Nanobody variants against a DUF4363 domain-containing protein

The target is the DUF4363 domain-containing protein from a Pyrinomonadaceae bacterium.

Target sequence: MKKLLLPIALLSCLAFAGCSKDAEIESFITEFETVTQTMTSKIESGDAEGAKKVFDEKKESLKASWDGIKGARGFQVSEESKKKLMASVTKNVTALSGAVMKGAMKGGNANDMKSLLKEYQDIFKM

Starting binder, a nanobody, with residues numbered sequentially along the chain: DVQLVESGGGLVQPGGSLRLSCAASESILRFPNIAWYRQGPGEQRELVAVILSDGSTDYADSVKGRFTISRDNAKNMVYLLMSNLRPEDTAVYYCNRGFLEPWGQGTQVTVSS

Computed backbone of the complex, before any changes:
């Protein structure tokens, strides 16, 4: 189901004519927040391996969706969607990185947590 | 576009104290998590203390009770107060917004008898 939201958004655009990349941005935000918040919760509970599994399962879908929206031109994206996207990314990446930083200080798996965060950030270039 | 500049290092005797400073170009300290790291000779960089955007703090076990991280948002500064310093605290100290490149030059702390 990794592409279900994208096909649905594309079908909706075709059905109503004249839509922009805003629907794809909303779809990305939904998946991104779900994945990132789940990873954060698992790290906070000491489950770094669970967080890595969640990331590994979703990273290709997130990367594809991110790649599809990061190249969108100004006329394709409303200012509201840009603002919402950046607010969501800032808030959720900050929460994840904070959880990783605290977890890395406490666990014997600190290098795994550092590597997970770096790999995550490399997808989004944050 | 993030520039964090470390300062306040020096030579100190065991049991002494130092306060390190992390100065940021404007706005960045308003929101992000900031941490202090250190790298001893021939060692990998390790996380020492963190202050999160919500103000919470945490410390590596090796420095708990001796080091205090704080932030002054009005001055765009983060500090590391190091007390009861030991020879094993000798390292180059860095501040960073996570594990992100580029790293600053760091500030050398040397604890020797």
């Amino acid at each position: 189901m990794k592409k279900l939201l994208l096909p649905i958004a594309l079908l909706s655009c075709l059905a109503f004519a004249g839509c922009s990349k805003d629907a794809e941005i909303e779809s990305f935000i939904t998946e991104f927040e779900t994945v990132t918040q789940t990873m954060t919760s698992k790290i906070e509970s000491g489950d770094a391996e669970g967080a890595k599994k969640v990331f590994d399962e979703k990273k290709e879908s997130l990367k594809a969706s991110w790649d599809g929206i990061k190249g969108a031109r100004g006329f394709q994206v409303s200012e509201e969607s840009k603002k919402k996207l950046m607010a969501s990314v800032t808030k959720n990446v900050t929460a994840l990185s904070g959880a990783v930083m605290k977890g890395a200080m406490k666990g014997g798996n600190a290098n795994d947590m550092k590597s997970l965060l770096k790999e995550y950030q490399d997808i989004f270039k944050m | 576009d993030v520039q964090l500049v470390e300062s306040g290092g020096g030579l100190v005797q065991p049991g002494g104290s130092l306060r390190l400073s992390c100065a940021a170009s404007e706005s960045i300290l308003r929101f992000p998590n900031i941490a202090w790291y250190r790298q001893g000779p021939g060692e990998q960089r390790e996380l020492v203390a963190v202050i999160l955007s919500d103000g919470s703090t945490d410390y590596a076990d090796s420095v708990k009770g001796r080091f205090t991280i704080s932030r002054d948002n009005a001055k765009n500064m983060v500090y590391l107060l190091m007390s009861n310093l030991r020879p094993e605290d000798t390292a180059v100290y860095y501040c960073n917004r996570g594990f992100l490149e580029p790293w600053g030059q760091g500030t050398q702390v040397t604890v020797s008898s």

Every structure described here is a computed model, and every effect on binding is a call made from how a structure prediction model scores the interface, not a measurement.

Trial 1. Problem: The substitution is Tyr59 to Pro, in CDR2 of the binder. In the starting design, Tyr59 makes only slight contact with the target's Met105. What happens when this aromatic side chain gives way to a compact proline?
Solution: The variant is a poorer predicted binder, so the starting design remains the incumbent. The model no longer settles on a reliable placement, and no new contacts can be read for Pro59. A likely reason is that proline is too small to replace the bulk of tyrosine, though so light a contact explains only part of the result.

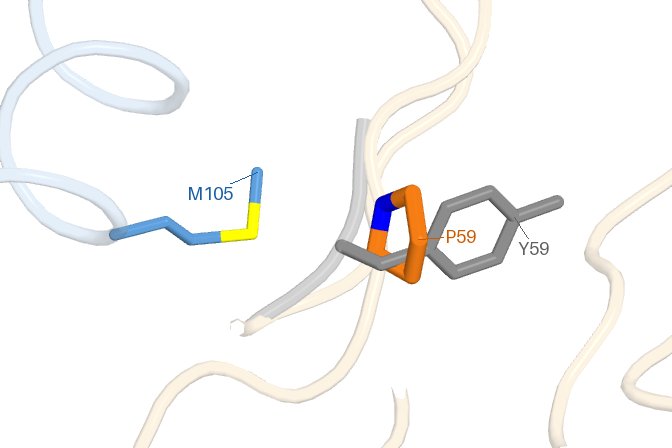
Tyr59 to Pro near target residue Met105, with the variant laid onto the earlier design's pose; the old side chain is gray, the new one orange and the target blue. In every panel, a dashed line is a polar contact in that particular model; the discussion ignores those that don't recur across predictions.

Trial 2. Problem: Two substitutions in CDR3 come together, Arg97 to Gly and Phe99 to Tyr. Arg97 has no steady contact with the target, while Phe99 packs against Lys114 and Leu117. Does the pair help or hurt?
Solution: The pair is predicted to be beneficial, and this variant becomes the incumbent. Gly97 now lightly touches Ser97 and Met101 of the target. Tyr99 still packs on Lys114 but no longer on Leu117. Tyrosine keeps the aromatic ring and adds a polar hydroxyl, which may suit a spot beside a lysine. Neither substitution is tested alone, so the gain belongs to the pair.

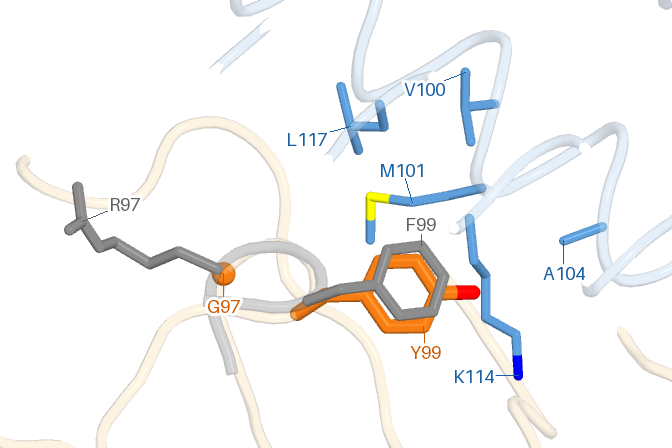
Phe99 to Tyr and Arg97 to Gly, with target residues Val100, Met101, Ala104, Lys114 and Leu117.

Trial 3. Problem: CDR3 changes at two places, Gly97 to Arg and Leu100 to Ile. In the incumbent, Gly97 lightly touches the target's Ser97 and Met101, and Leu100 grazes Gln121. Is a long, charged side chain at 97 useful when the neighbouring leucine becomes isoleucine?
Solution: Predicted affinity falls, and the incumbent stays. Arg97 keeps a light touch on Ser97 but loses Met101, whereas Ile100 packs more firmly on Gln121. The contacts therefore point both ways and do not explain the decline. Nor can it be assigned to either substitution.

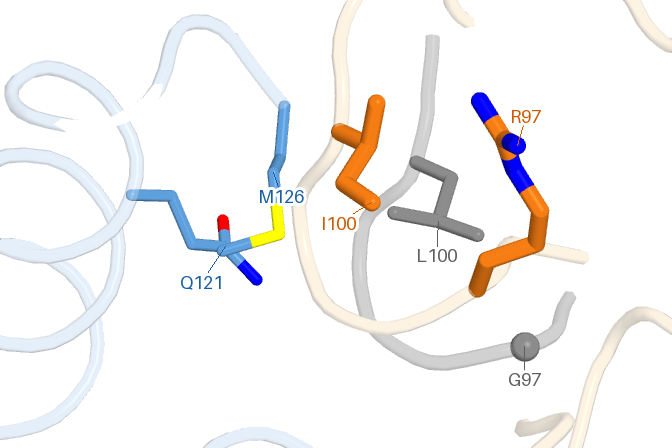
Gly97 to Arg and Leu100 to Ile, with target residues Gln121 and Met126.

Trial 4. Problem: Three substitutions are combined: Phe31 to Ile in CDR1, Leu52 to Phe in CDR2 and Leu100 to Ile in CDR3. Phe31 has no steady target contact, Leu52 packs on Gly98 and Lys102, and Leu100 only brushes Gln121. What does this reshuffling of hydrophobic side chains do?
Solution: The combination is predicted to destabilize the complex, so the incumbent is kept. Phe52 packs on the same two target residues as Leu52 did, Ile100 still brushes Gln121, and Ile31 finds no steady partner. With the contacts essentially unchanged, the model offers no visible reason for the loss, and none of the three can be singled out.

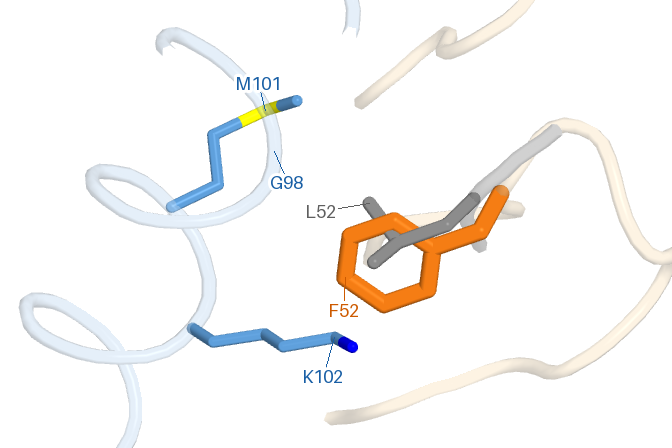
Leu52 to Phe, with target residues Gly98, Met101 and Lys102.

Trial 5. Problem: The substitutions are Asn33 to Leu in CDR1 and Asp58 to Glu in CDR2. The Asn33 side chain hydrogen-bonds to the backbone of the target's Thr94 and packs on Met101. Asp58 packs on Met105 and forms a salt bridge with Lys106. Can leucine and a longer acid take over these roles?
Solution: This is a far poorer predicted binder, and the incumbent is unchanged. The binder loses its dependable placement, so neither new side chain has contacts worth reading. One probable factor is that leucine's nonpolar side chain cannot form the hydrogen bond that asparagine makes. Glutamate keeps the negative charge, but its own effect is hidden because both positions change at once.

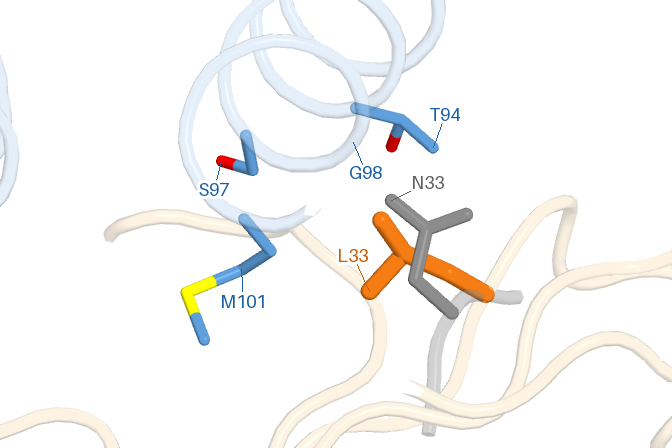
Asn33 to Leu, with target residues Thr94, Ser97, Gly98 and Met101.

Trial 6. Problem: Asp58 to Gly is tried alone in CDR2. Asp58 still packs on Met105 and pairs its charge with Lys106. How much depends on that one side chain?
Solution: A great deal, by this prediction: the substitution is strongly deleterious, and the incumbent stays. No trustworthy arrangement of the complex survives. Glycine has no side chain beyond a hydrogen, so it can supply neither the packing nor the negative charge, which probably accounts for the drop.

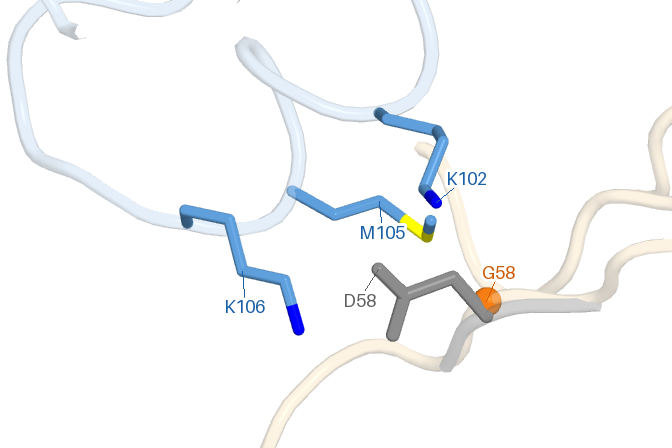
Asp58 to Gly, with target residues Lys102, Met105 and Lys106 and the variant laid onto the earlier design's pose.

Trial 7. Problem: Asp58 to Gly returns, now with Leu52 to Phe, also in CDR2. In the incumbent, Leu52 packs on Gly98 and Lys102, while Asp58 holds Met105 and Lys106. Could a large aromatic at 52 make up for a bare position 58?
Solution: It does not appear to; predicted affinity falls sharply and the incumbent stands. The model again fails to place the binder reliably. Trial 6 shows that glycine at 58 is enough by itself to bring a loss of this kind, so the missing aspartate is the likely cause here too. The variant says little about Phe52.

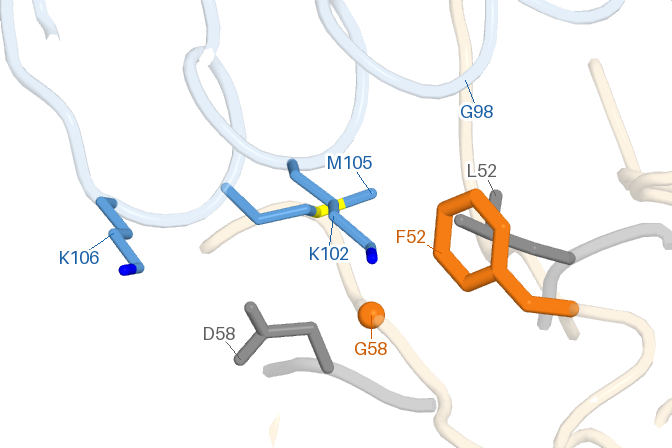
Leu52 to Phe and Asp58 to Gly, with target residues Gly98, Lys102, Met105 and Lys106.

Trial 8. Problem: Val50 to Thr is a single substitution in CDR2. Val50 packs on two target methionines, Met101 and Met105. The two side chains are close in size, so the question is one of polarity: does a hydroxyl matter here?
Solution: The variant is predicted to bind less well, and the incumbent is retained. Thr50 packs on the same two methionines, so the contacts alone show no difference. The likely reason is that a polar hydroxyl suits this greasy methionine surface less well than valine's purely nonpolar side chain.

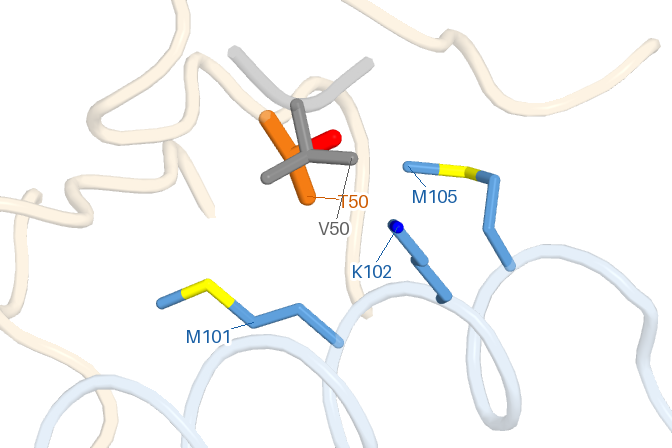
Val50 to Thr, with target residues Met101, Lys102 and Met105.

Trial 9. Problem: Ser53 to Leu is another lone substitution in CDR2. Ser53 makes a slight contact with the target's Thr94. Does a larger, nonpolar side chain gain more from this edge of the site?
Solution: No gain is seen; the substitution is predicted to be deleterious, leaving the incumbent in place. Leu53 has no steady contact with the target, so even the light touch on Thr94 is gone. Leucine's greater size and lack of polarity may fit poorly beside threonine, but the lost contact is too small to be a full explanation.

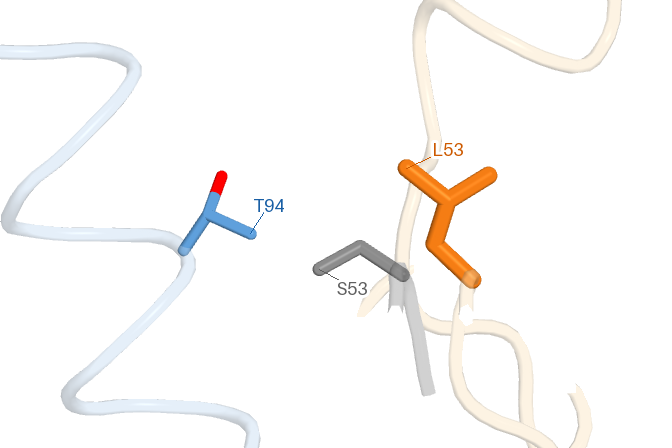
Ser53 to Leu, with target residue Thr94.

Trial 10. Problem: Position 58 in CDR2 is revisited with Asp58 to Tyr. Asp58 packs on Met105 and makes a salt bridge with Lys106. Tyrosine brings bulk and a hydroxyl but no negative charge. Is that a fair exchange?
Solution: The model says not: this is a poorer predicted binder, and the incumbent holds. Tyr58 packs on Lys102 and Met105 and gains a hydrogen bond to Lys102. In return, the salt bridge with Lys106 disappears and the binder's Leu52 no longer packs on Lys102. Losing the negative charge beside a lysine is the probable cost. The fall is smaller than with glycine, in keeping with the packing that tyrosine preserves.

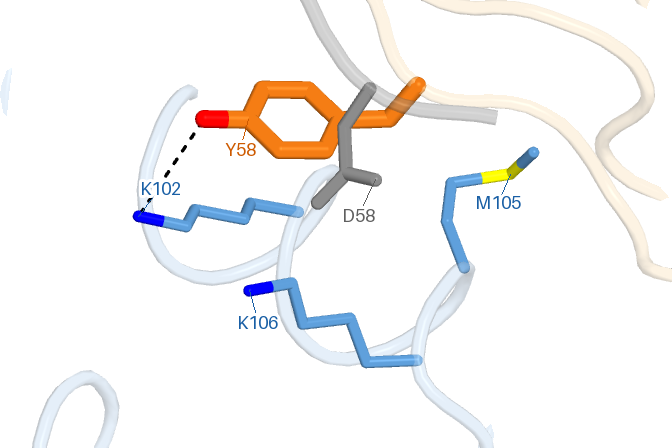
Asp58 to Tyr, with target residues Lys102, Met105 and Lys106.

Trial 11. Problem: Three substitutions arrive together: Leu52 to Phe and Thr57 to Ile in CDR2, and Leu100 to Ile in CDR3. Leu52 packs on Gly98 and Lys102, Thr57 has no steady target contact, and Leu100 grazes Gln121. Trial 4 pairs the same changes at 52 and 100 with Phe31 to Ile. What follows when Thr57 to Ile takes that place?
Solution: This set is predicted to stabilize the complex, and the variant becomes the new incumbent. Phe52 now packs on Met101 as well as Gly98 and Lys102. Elsewhere, Asn33 gains a hydrogen bond to Ser97, and Tyr99 packs on Val100 and Met101. Ile57 touches nothing steadily, and Ile100 still only grazes Gln121. The larger aromatic at 52 plausibly contributes through its wider packing, but the gain belongs to the set.

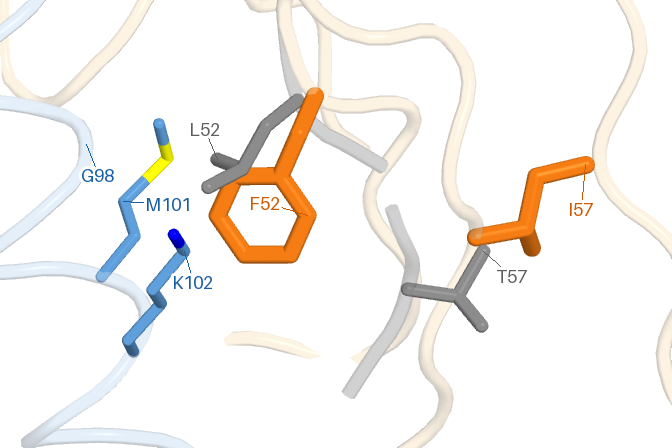
Leu52 to Phe and Thr57 to Ile, with target residues Gly98, Met101 and Lys102.

Trial 12. Problem: The substitutions are Phe52 to Met and Tyr59 to Arg in CDR2, and Tyr99 to Arg in CDR3. Phe52 packs on Gly98, Met101 and Lys102, and Tyr59 lightly touches Met105. Tyr99 packs on Val100, Met101, Lys114 and Leu117, and its backbone hydrogen-bonds to Gln121. Can flexible and charged side chains replace three aromatics?
Solution: The complex is predicted to be strongly destabilized, so the incumbent remains. No reliable placement is left from which to read new contacts. A likely contributor is Arg99, which would bring a positive charge close to the target's Lys114. The three effects cannot be separated.

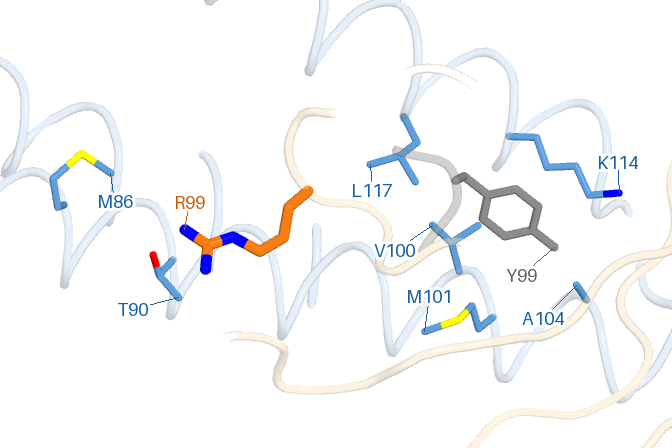
Tyr99 to Arg among target residues Met86, Thr90, Val100, Met101, Ala104, Lys114 and Leu117, with the variant laid onto the earlier design's pose.

Trial 13. Problem: Asn33 to Ile in CDR1 is joined by Ile100 to Leu in CDR3. The Asn33 side chain hydrogen-bonds to the backbone of Thr94; the residue also hydrogen-bonds to Ser97 and packs on Met101. Ile100 touches Gln121 lightly. Is a branched nonpolar side chain acceptable at 33?
Solution: Predicted affinity drops steeply, and the incumbent is kept. The computed complex loses its defined arrangement. As with leucine in trial 5, isoleucine has no polar group to replace asparagine's hydrogen bonding, which is the likeliest reason. The reversal at 100 may also play a part, since neither change is isolated.

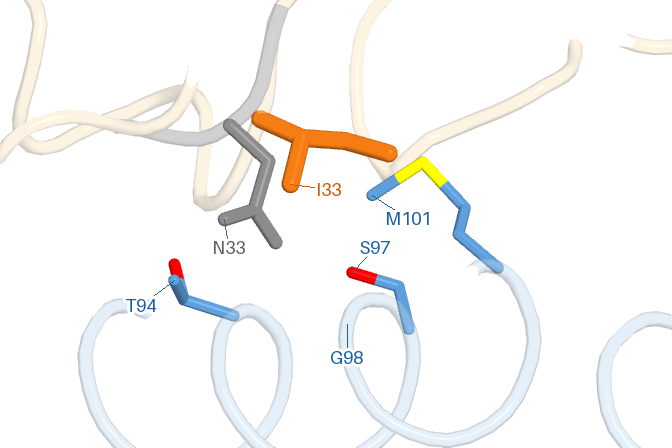
Asn33 to Ile, with target residues Thr94, Ser97, Gly98 and Met101 and the variant laid onto the earlier design's pose.

Trial 14. Problem: Phe52 to Leu in CDR2 is combined with Tyr99 to Val and Glu101 to Met in CDR3. Phe52 packs on Gly98, Met101 and Lys102. Tyr99 packs on Val100, Met101, Lys114 and Leu117, with a backbone hydrogen bond to Gln121. Glu101 forms salt bridges with Lys118 and Lys125. Will smaller or uncharged side chains serve?
Solution: The variant is a much poorer predicted binder, and the incumbent does not change. Its position on the target is no longer defined with any assurance. Methionine at 101 carries no charge to pair with the two lysines, a plausible part of the loss, but the three substitutions share the result.

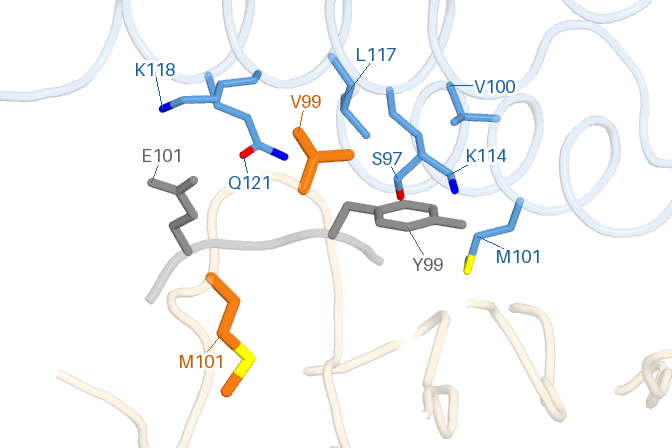
Tyr99 to Val and Glu101 to Met, with target residues Ser97, Val100, Met101, Lys114, Leu117, Lys118 and Gln121 and the variant laid onto the earlier design's pose.

Trial 15. Problem: Asp58 to Gly in CDR2 is tested alone once more, now on the incumbent from trial 11. In this model Asp58 packs on Met105, and the salt bridge with Lys106 is no longer seen. Does the position matter as much in the new setting?
Solution: It seems to, for the substitution is again predicted to be severely deleterious, and the incumbent stays. The complex once more lacks a dependable pose. Glycine removes the whole side chain, and with it the packing on Met105. Because the loss is large even without the Lys106 salt bridge, that bridge is unlikely to be the only reason aspartate is favored.

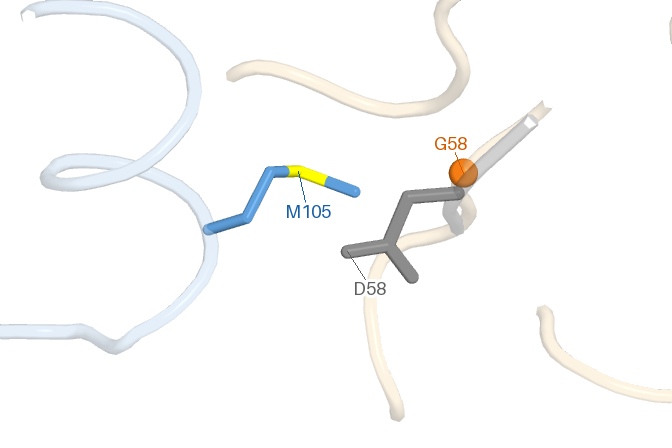
Asp58 to Gly, with target residue Met105 and the variant laid onto the earlier design's pose.

Trial 16. Problem: Phe52 to Leu in CDR2 comes with Tyr99 to Met in CDR3. Phe52 packs on Gly98, Met101 and Lys102; Tyr99 packs on Val100, Met101, Lys114 and Leu117, and its backbone hydrogen-bonds to Gln121. Can two nonaromatic side chains cover the same ground?
Solution: Only partly, and the pair is predicted to weaken binding, so the incumbent remains. Leu52 keeps Gly98 and Lys102 but loses Met101. Met99 keeps Val100 and Met101 but loses Lys114, Leu117 and the backbone bond to Gln121. Asn33 also loses its hydrogen bond to Ser97, and Glu101 both of its salt bridges. Losing two aromatic rings is a reasonable explanation, without showing which matters more.

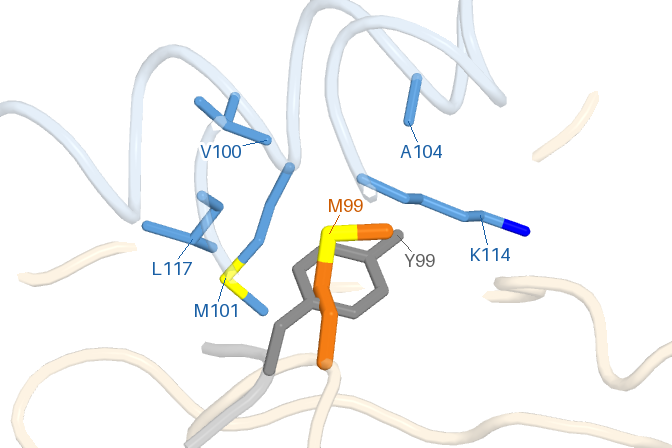
Tyr99 to Met, with target residues Val100, Met101, Ala104, Lys114 and Leu117.

Trial 17. Problem: Phe31 to Ile in CDR1 is paired with Gly97 to Arg in CDR3, which restores the starting residue at 97. Phe31 has no steady target contact, and Gly97 lightly touches Met101. Each change appears earlier in other company. What do they do together here?
Solution: Together they are predicted to be beneficial, and the variant takes over as the incumbent. Ile31 still has no steady contact, while Arg97 lightly touches Ser97 and Met101. The backbone of Glu101 gains a hydrogen bond to Gln121, but Tyr99 no longer packs on Leu117. These mixed changes do not clearly explain the improvement. Since both substitutions also occur in poorer variants, their value seems to depend on the surrounding sequence.

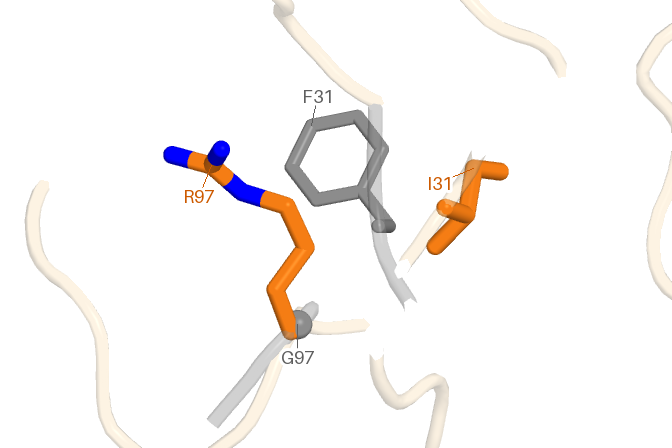
Phe31 to Ile and Gly97 to Arg; no target residue is close enough to be drawn.

Trial 18. Problem: Pro32 to Ile is a single substitution in CDR1. Pro32 packs on the target's Thr94. Does isoleucine do better at this spot?
Solution: Predicted affinity rises, and this variant becomes the incumbent. Ile32 itself only lightly touches Thr90 and Thr94, less than proline's packing. Its neighbour Ile31, however, now packs on Thr90 and makes a backbone hydrogen bond to Thr94, and the backbone of Arg97 hydrogen-bonds to Ser97. Phe52 gives up its packing on Met101. The benefit therefore probably comes through these other residues rather than from Ile32's own contacts.

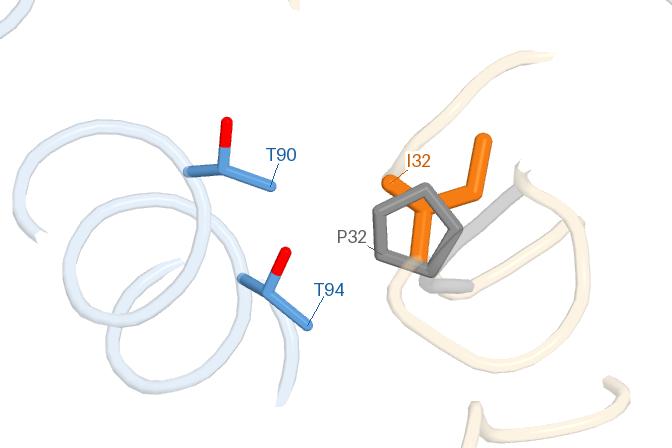
Pro32 to Ile, with target residues Thr90 and Thr94.

Trial 19. Problem: Phe52 to Val is tested alone in CDR2. Phe52 packs on Gly98 and Lys102. Is a small, branched side chain enough at this position?
Solution: It is predicted to be deleterious, and the incumbent is not replaced. Val52 only lightly touches Lys102 and loses Gly98. Valine is smaller than phenylalanine and has no aromatic ring, so it probably covers too little of this surface.

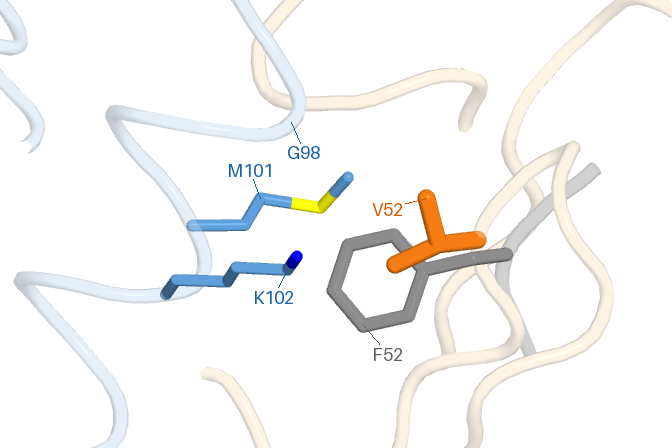
Phe52 to Val, with target residues Gly98, Met101 and Lys102.

The best design overall is the variant from trial 18, a far better predicted binder than the starting design. It differs from the start by Phe31 to Ile, Pro32 to Ile, Leu52 to Phe, Thr57 to Ile, Phe99 to Tyr and Leu100 to Ile.

Final binder sequence: DVQLVESGGGLVQPGGSLRLSCAASESILRIINIAWYRQGPGEQRELVAVIFSDGSIDYADSVKGRFTISRDNAKNMVYLLMSNLRPEDTAVYYCNRGYIEPWGQGTQVTVSS

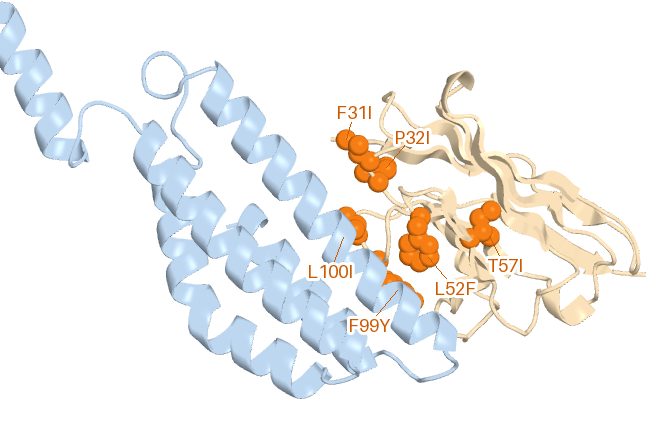
The whole final complex, with the target pale blue, the binder pale orange and the side chains that differ from the start shown as orange spheres.

What does this target want from a binder? Its site is a helical surface where methionines and other nonpolar residues lie among lysines, and the predictions favor a binder that serves both. At position 58, keep aspartate: glycine is strongly unfavorable in two settings, and tyrosine is also worse. At 50, valine is favored over threonine against the methionines. At 52, phenylalanine is favored over valine when tested alone; its advantage over leucine rests on combinations, one of which fares worse.

At 33, the predictions favor asparagine, whose side chain bonds to the backbone of Thr94; both nonpolar replacements fare far worse, though always with a second change. At 99, an aromatic residue, especially tyrosine, looks best, and arginine, valine and methionine all appear in poorer combinations. At 101, a negative charge suits Lys118 and Lys125, although its removal is tested only alongside other changes. Isoleucine at 32 is favored over proline, apparently by improving contacts nearby. Results at 31, 57, 97 and 100 depend on their partners and support no firm rule.

The predictions advise against removing the side chain at 58, putting proline at 59 or leucine at 53, and, more tentatively, placing a positive charge at 99 near Lys114.